The target was a DNA 3'-5' helicase from Lactococcus, possibly a single domain of it.

Target sequence: MSDLNQKAKLILEGIIEARSFQNVENLARFLHGSKSKKIIQHQLNLSASYGRLLSEDISYKETLNLIQQLIKADLIYENHFSNLTVLSVSKTGLDFLYGLKPYIKIKEGSEEKVKKDSNLMLELRNYRTFKAKELDRPPYMIFDNKVLSQLDSIRPKTKEAFLKINGIGPSKWEAFGQDILDMIIREGTYAGAGLDTGV

Starting binder: MVFIELLKFLKKKAKELDPELAEFFKKIIEETKKIFKEFEKKKKKGEVDDDESKEFERILAVLLNILMFLILEEERQ

Folding the sequences together gives this model.
Amino acid sequence: MSDLNQKAKLILEGIIEARSFQNVENLARFLHGSKSKKIIQHQLNLSASYGRLLSEDISYKETLNLIQQLIKADLIYENHFSNLTVLSVSKTGLDFLYGLKPYIKIKEGSEEKVKKDSNLMLELRNYRTFKAKELDRPPYMIFDNKVLSQLDSIRPKTKEAFLKINGIGPSKWEAFGQDILDMIIREGTYAGAGLDTGV
Amino acid sequence: MVFIELLKFLKKKAKELDPELAEFFKKIIEETKKIFKEFEKKKKKGEVDDDESKEFERILAVLLNILMFLILEEERQ
């Protein structure tokens, strides 16, 4: 019941965050943390939905099956352009998603949800994906989403502050700590259209 | 011409994204613009049936999804 609705909600959120240019297989791979060049190239690994069904222990086969069920129910449209097919959440799908939890209206009274520092969060997710690829692990095993949120909100500038974050211990500091601190300090001066900074 | 104004708005906001994503959104927006123009031609001729209305609804959904993404990106700040 709510488990099925929760899974559907995660998939629909994934379509929006993946910018509506995914076909069924690419969406499923995105939700399972695929390290494909296309996902990295388009920075999809920075999305909150990236790898979420893998981290919820939902099988790839179940994910594919559920996506097809949502298409059959007209909550997802397959959109055919020139040489590609992409998914979008239908009006019915948006009504379902909006009715199950308050989503940000175009300015919903809640400005919040987005920490002020979305640029840092993008860098943190990109770093997580890079290290996950380097170490051949799912991104959530480098830092889970809860830890990333704390890093973005707390913005530790010292080893001591970094280690106080729930879910971080000495081994995470040893492996990633200085890189994260350098990133946080650099973010204080980050320029948007930089020629040098990662995209 | 509300549809055309929506396309202009989305294209402008998409420029604020990283260059690769901005280019991808521009391509999708151009494709939807072409489909919209075909739809308008058929509408003026009275040749729009249920299948074509559904096709337009699907195209509109793509644009709404892009809009929702842009709103979510702004909320993350």
């Amino acid at each position: 019941m709510s488990d099925l609705n929760q899974k559907a909600k995660l998939i629909l959120e994934g379509i929006i965050e993946a910018r509506s240019f995914q076909n069924v297989e690419n969406l499923a791979r995105f939700l399972h943390g695929s390290k494909s060049k296309k996902i990295i190239q388009h920075q999809l690994n920075l999305s909150a939905s990236y790898g979420r069904l893998l981290s919820e222990d939902i099988s790839y086969k179940e994910t594919l099956n559920l996506i097809q069920q949502l298409i059959k129910a007209d909550l997802i449209y397959e959109n055919h352009f020139s040489n590609l097919t992409v998914l979008s959440v239908s009006k019915t799908g948006l009504d379902f998603l909006y009715g199950l939890k308050p989503y940000i209206k175009i300015k919903e009274g809640s400005e919040e949800k987005v920490k002020k520092d979305s640029n840092l969060m993008l860098e943190l997710r990109n770093y997580r994906t890079f290290k996950a690829k380097e170490l051949d692990r799912p991104p959530y095993m480098i830092f889970d989403n809860k830890v990333l949120s704390q890093l973005d909100s707390i913005r530790p500038k010292t080893k001591e502050a970094f280690l106080k974050i729930n879910g971080i211990g000495p081994s995470k500091w040893e492996a990633f700590g200085q890189d994260i601190l350098d990133m946080i300090i650099r973010e204080g001066t980050y320029a948007g259209a930089g020629l040098d900074t990662g995209v | 011409m509300v549809f055309i104004e929506l396309l202009k708005f989305l294209k402008k906001k998409a420029k604020e994204l990283d260059p690769e994503l901005a280019e991808f959104f521009k391509k999708i927006i151009e494709e939807t613009k072409k489909i919209f123009k075909e739809f308008e031609k058929k509408k003026k001729k009275g040749e729009v049936d249920d299948d074509e209305s559904k096709e337009f609804e699907r195209i509109l959904a793509v644009l709404l999804n892009i809009l929702m993404f842009l709103i979510l990106e702004e909320e993350r700040q």

All structures and binding effects described here came from computation, not measurement.

Round 1 applied D18->Y and Q77->F to the starting binder, the first template. Both were loop residues without lasting target contacts. The predicted effect was to weaken binding, so the pair was dropped. Neither aromatic ring found a partner and the binder shifted on the target, but the contacts did not explain the decline.

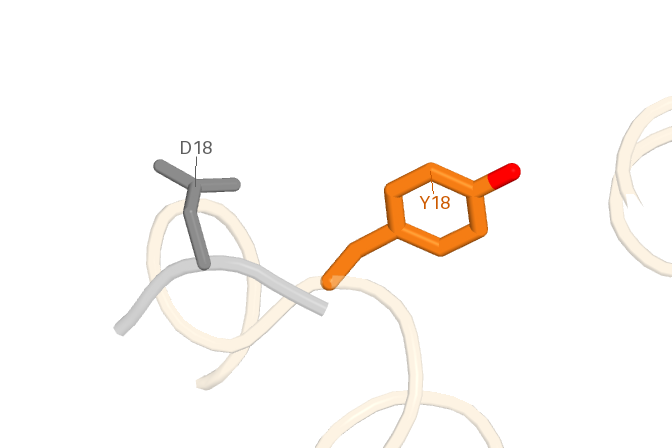
Binder mutation D18->Y, with the old side chain gray, the new one orange and no target residue (blue in close-ups) near enough to draw. Dashes in these pictures mark polar contacts in a single prediction; the text counts only contacts that most of the models share.

Round 2 combined I35->L in helix 2, which had no regular contact, with N65->I in helix 3. Binder N65 lay against target S88 and V89 and hydrogen-bonded to the V89 backbone. Predicted affinity fell far below the template's, and both were discarded. No reliable binding pose emerged. Isoleucine's side chain cannot make that hydrogen bond, a plausible cause, though I35->L may have contributed.

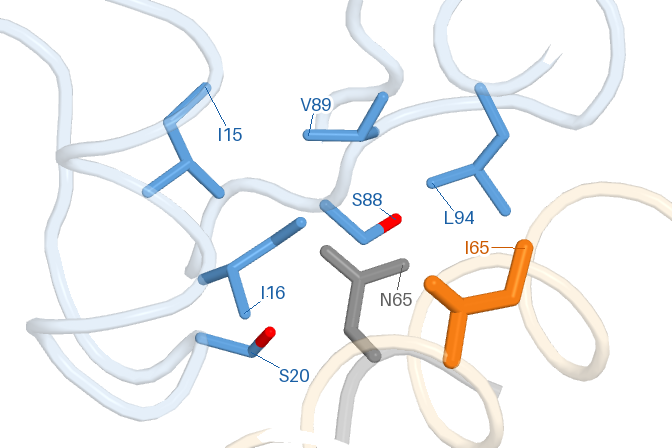
N65->I overlaid on the earlier pose, near target I16, S88 and V89.

Round 3 tried F24->Q in helix 2, where the ring rested on target F21. The computed verdict was steady binding, and the template stayed. Glutamine only grazed F21, suggesting that this aromatic contact had added little.

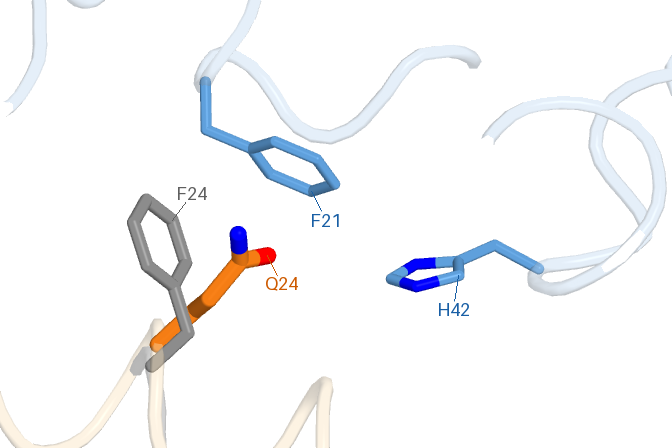
F24->Q with target F21 and H42.

Round 4 paired E30->N in helix 2, free of persistent contacts, with L72->R in helix 3, which just brushed target I16. With these introduced, modelled binding improved, and the variant became the template. Binder R72 packed against target I16 and formed a salt bridge with E17, while binder N30 stayed unengaged. Charge pairing seemed the likelier reason, although neither mutation was tested alone.

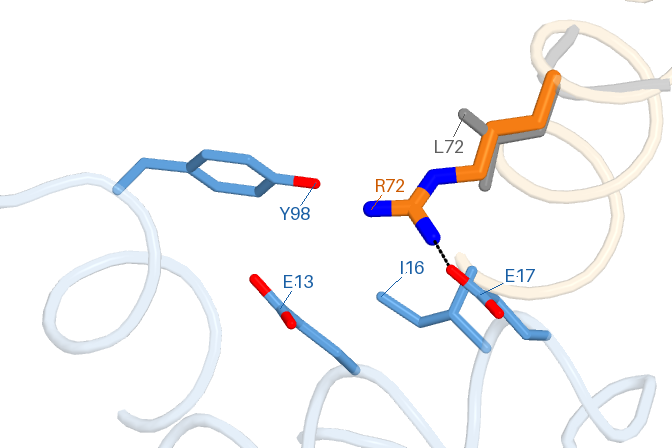
L72->R with target E13, I16, E17 and Y98.

Round 5 brought back F24->Q alongside E55->D in helix 3. In this template, binder F24 touched target L84 and binder E55 touched target M141. The pair was predicted to favor complex formation and was carried forward. Q24 hydrogen-bonded to target R19 and H42, while the shorter D55 skimmed target Y140 and M141. Binder R58 and R76 gained salt bridges to target D144 and E17, respectively. The added polar pairing may have helped, but neither mutation could take sole credit.

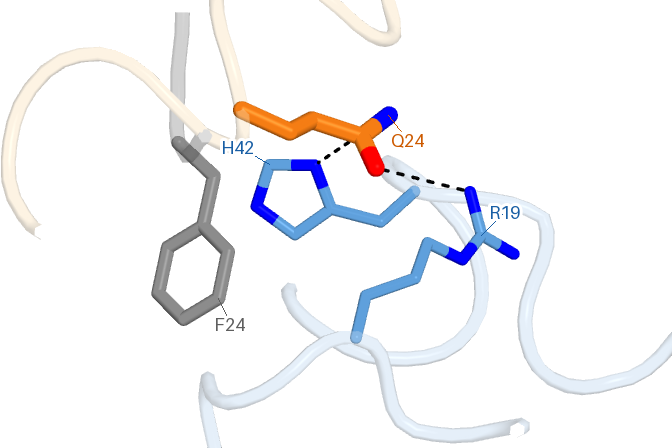
F24->Q with target R19 and H42.

Round 6 made M68->I in helix 3, where methionine contacted target I16 and Y98. Its computed effect was to strengthen binding, and it joined the template. I68 settled against target I16 and L94, and binder R72 gained a hydrogen bond to target Y98. The compact, branched side chain probably fitted this hydrophobic patch better than flexible methionine.

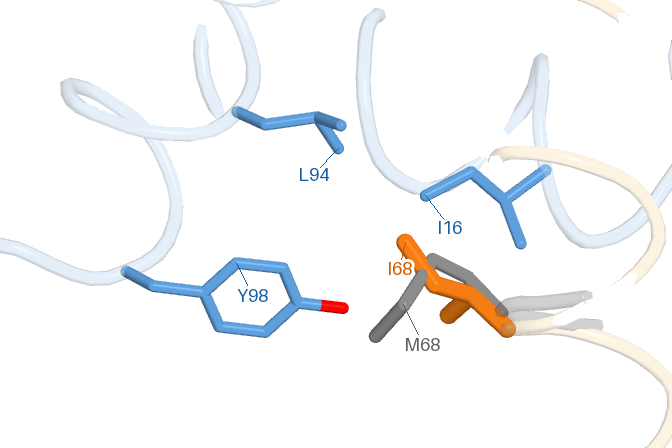
M68->I with target I16, L94 and Y98.

Round 7 combined E20->V in helix 2, which had no stable contact, with F69->Y in helix 3, which lay on target I16 and R19. Expected affinity rose above the template's, and both were kept. V20 packed against target R19 and H42. Y69 retained the ring's contacts, reached target E17 and hydrogen-bonded to R19. Binder D18 also formed a salt bridge with R19, while binder Q24 lost its hydrogen bond there. Enclosing this arginine with both nonpolar and polar groups may have driven the shared gain.

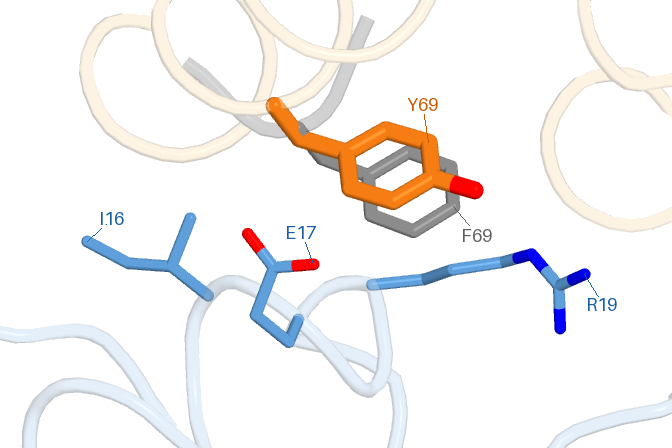
F69->Y with target I16, E17 and R19.

Round 8 tested R58->K and V62->I, both in helix 3. Binder R58 packed against target Y77 and Y140, made a backbone hydrogen bond with N79 and formed a salt bridge with D144. Binder V62 touched target V86. The modelled verdict was unchanged binding, so the template remained. K58 contacted target Y77 and N79 without the salt bridge, and I62 extended to N79 and F81. Binder K54 picked up target D74 and Y77, perhaps offsetting the loss.

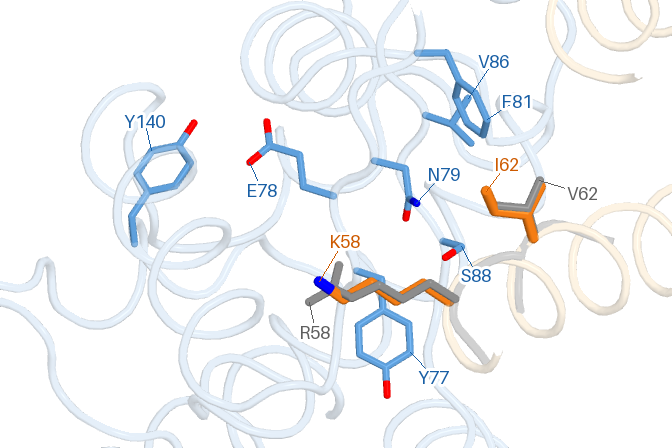
R58->K and V62->I with target Y77, N79, F81, V86 and Y140.

Round 9 took V62->I alone, again replacing the valine against target V86. With it introduced, predicted binding held steady, and it was not adopted. Isoleucine added target N79 and F81, but binder R58 lost its backbone hydrogen bond with N79. The site apparently accepted the extra bulk without benefiting.

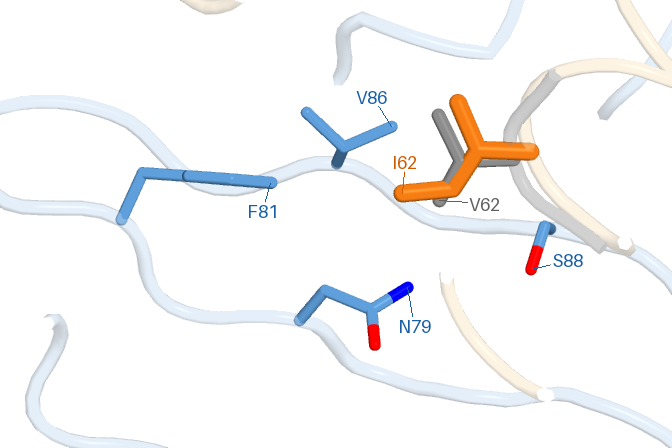
V62->I with target N79, F81, V86 and S88.

Round 10 joined V62->I, at the same V86 contact, with L70->V, a helix 3 position with no sustained contact. Complex formation appeared unaffected in the model, and the template stood. I62 again spanned target N79, F81 and V86, while V70 remained uninvolved. Binder I59 came off F81, so packing was perhaps only redistributed.

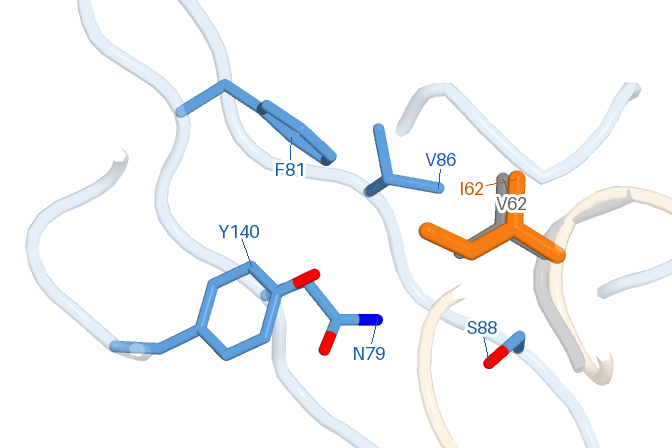
V62->I with target N79, F81, V86 and Y140.

Round 11 paired F25->N in helix 2 with R58->K. Binder F25 rested on target F21, and binder R58 held target Y77, N79, Y140 and D144. The predicted effect was to weaken binding greatly, and the pair was rejected. K58 preserved arginine's contacts, but N25 made no lasting ones, and binder I28 also left target F21. Since lysine had been tolerated in round 8, suspicion fell on losing the phenylalanine.

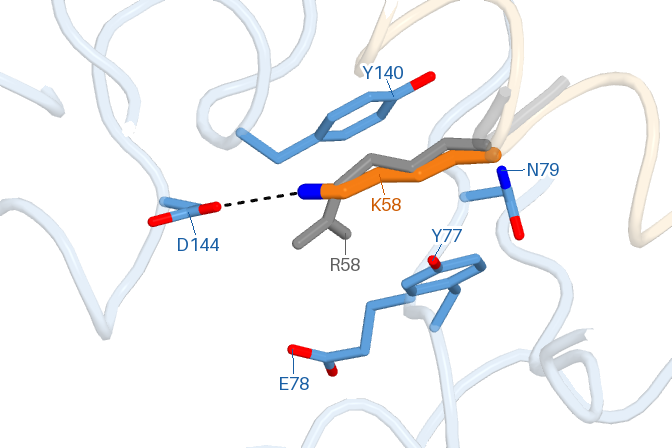
R58->K with target Y77, N79, Y140 and D144.

Round 12 introduced E52->K and R58->E in helix 3. Binder E52 only glanced off target S171, whereas binder R58 had its aromatic contacts and the salt bridge to target D144. Computed affinity ended far below the template's, and neither was kept. K52 found no partner. E58 still touched target Y77 and N79 but lost Y140 and D144, and helix 2 lost contacts with target D136 and P138. Repulsion from D144 was a likely factor, though the two charge reversals were not separated.

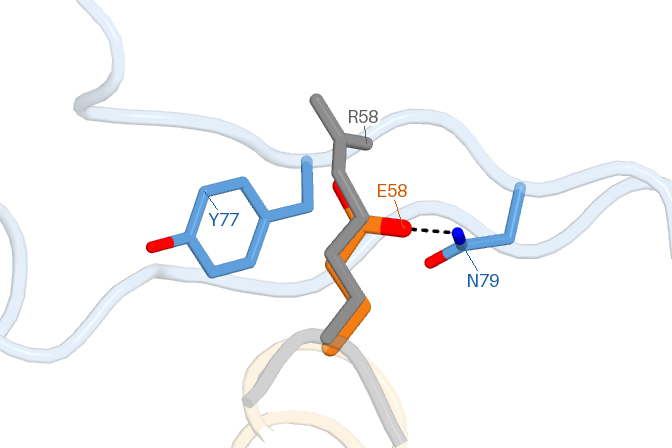
R58->E with target Y77 and N79.

Round 13 made V48->A at a loop position with no consistent target contact. The predicted verdict was worse binding, so valine stayed. Alanine did not engage either, yet helix 2 lost contacts with target L84, D136 and P138. The effect was presumably indirect, perhaps through the arrangement of the binder's helices.

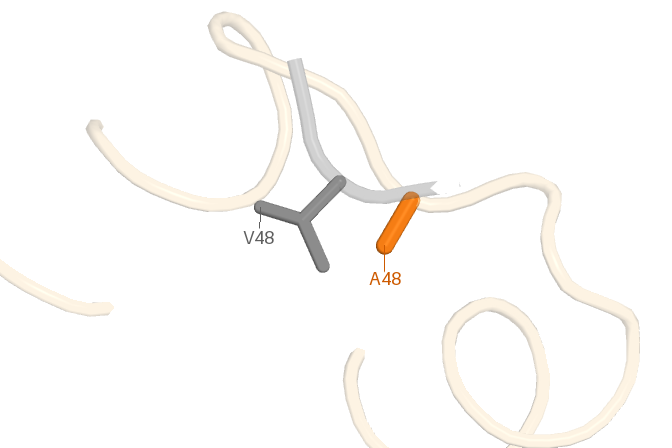
V48->A, with no target residue close enough to draw.

Round 14 combined M1->S at the unengaged N terminus with K27->A in helix 2, which lightly touched target L84. With both in place, computed binding held level, and the template was retained. S1 made no regular contact and A27 still grazed L84, suggesting that both positions were peripheral. Binder F25 slipped off target F21 without apparent cost.

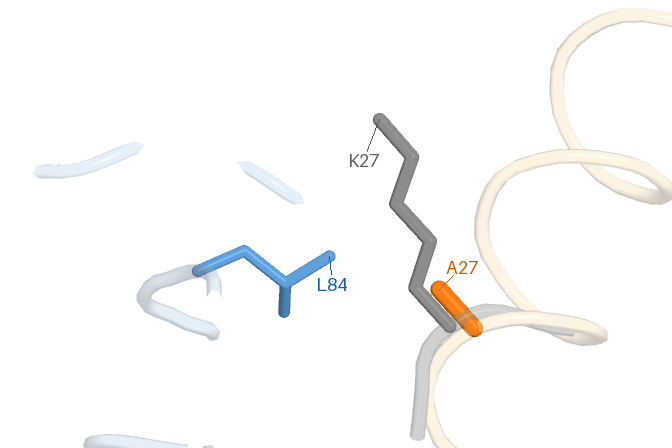
K27->A with target L84.

Round 15 tried I28->K in helix 2 and Y69->K in helix 3. Binder I28 sat against target F21, F81 and L84. Binder Y69 covered target I16, E17 and R19, hydrogen-bonding to R19. The pair was predicted to strongly disfavor complex formation and was dropped. The model gave no dependable pose. Either a charge among hydrophobic residues or a lysine beside positively charged R19 could have been responsible.

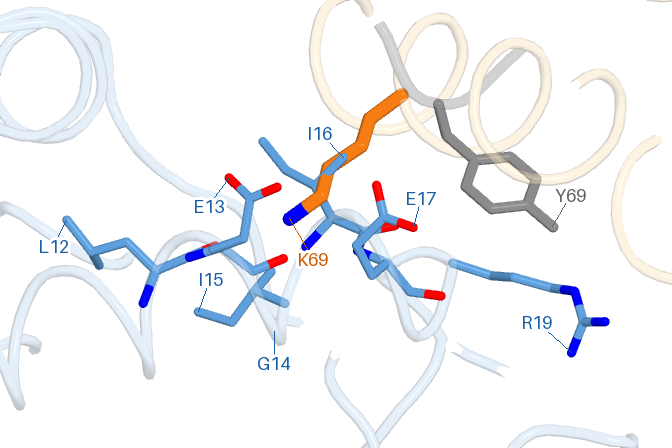
Y69->K overlaid on the earlier pose, near target I16, E17 and R19.

Round 16 tested F25->N alone, replacing the ring that lay on target F21. Its modelled effect was to weaken binding sharply, and it was discarded. N25 hydrogen-bonded to target S20, but binder I28 left target F21 and binder V20 left target R19. This mutation was therefore enough to account for round 11. Because the ring's own F21 contact had seemed dispensable in round 14, F25 may also have supported the surrounding binder structure.

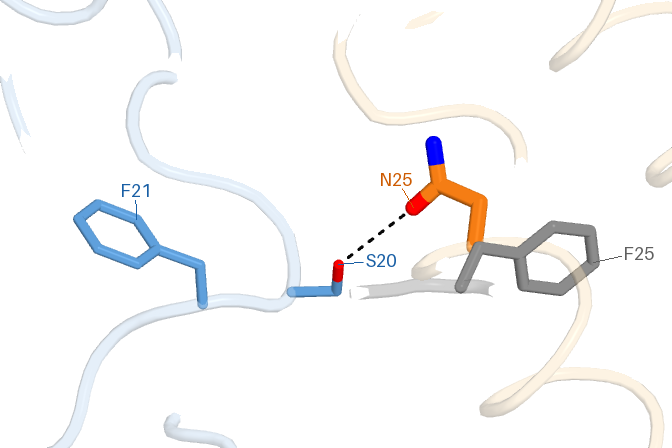
F25->N with target S20 and F21.

The best design came from round 7 and was predicted, with a confidently modelled interface, to bind far better than the start. It carried E20->V, F24->Q, E30->N, E55->D, M68->I, F69->Y and L72->R.

Final binder: MVFIELLKFLKKKAKELDPVLAEQFKKIINETKKIFKEFEKKKKKGEVDDDESKDFERILAVLLNILIYLIREEERQ

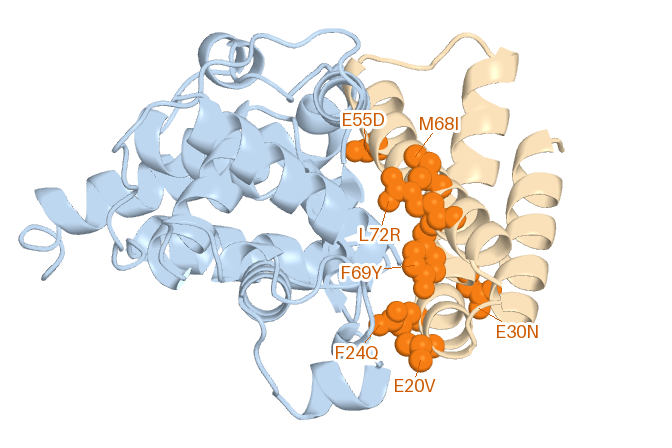
The final complex, with the target pale blue, the binder pale orange and mutated side chains as orange spheres.

Overall, the predictions favored hydrophobic packing bordered by matched charges. Target F21, F81 and L84 suited nonpolar binder residues such as F25 and I28, while target I16 and L94 suited branched I68. Binder position 62 accepted valine or isoleucine against target V86. The preferred polar contacts were binder N65 with the target V89 backbone, and binder Y69 and D18 with target R19, flanked by binder V20. Positive charge fitted binder position 58 near target D144, and positions 72 and 76 near target E17.

The predictions argued against asparagine at binder position 25 and against trimming V48, despite its lack of contacts. On the less certain evidence of paired mutations, they also discouraged isoleucine at 65, an acid at 58 and lysine at 28 or 69.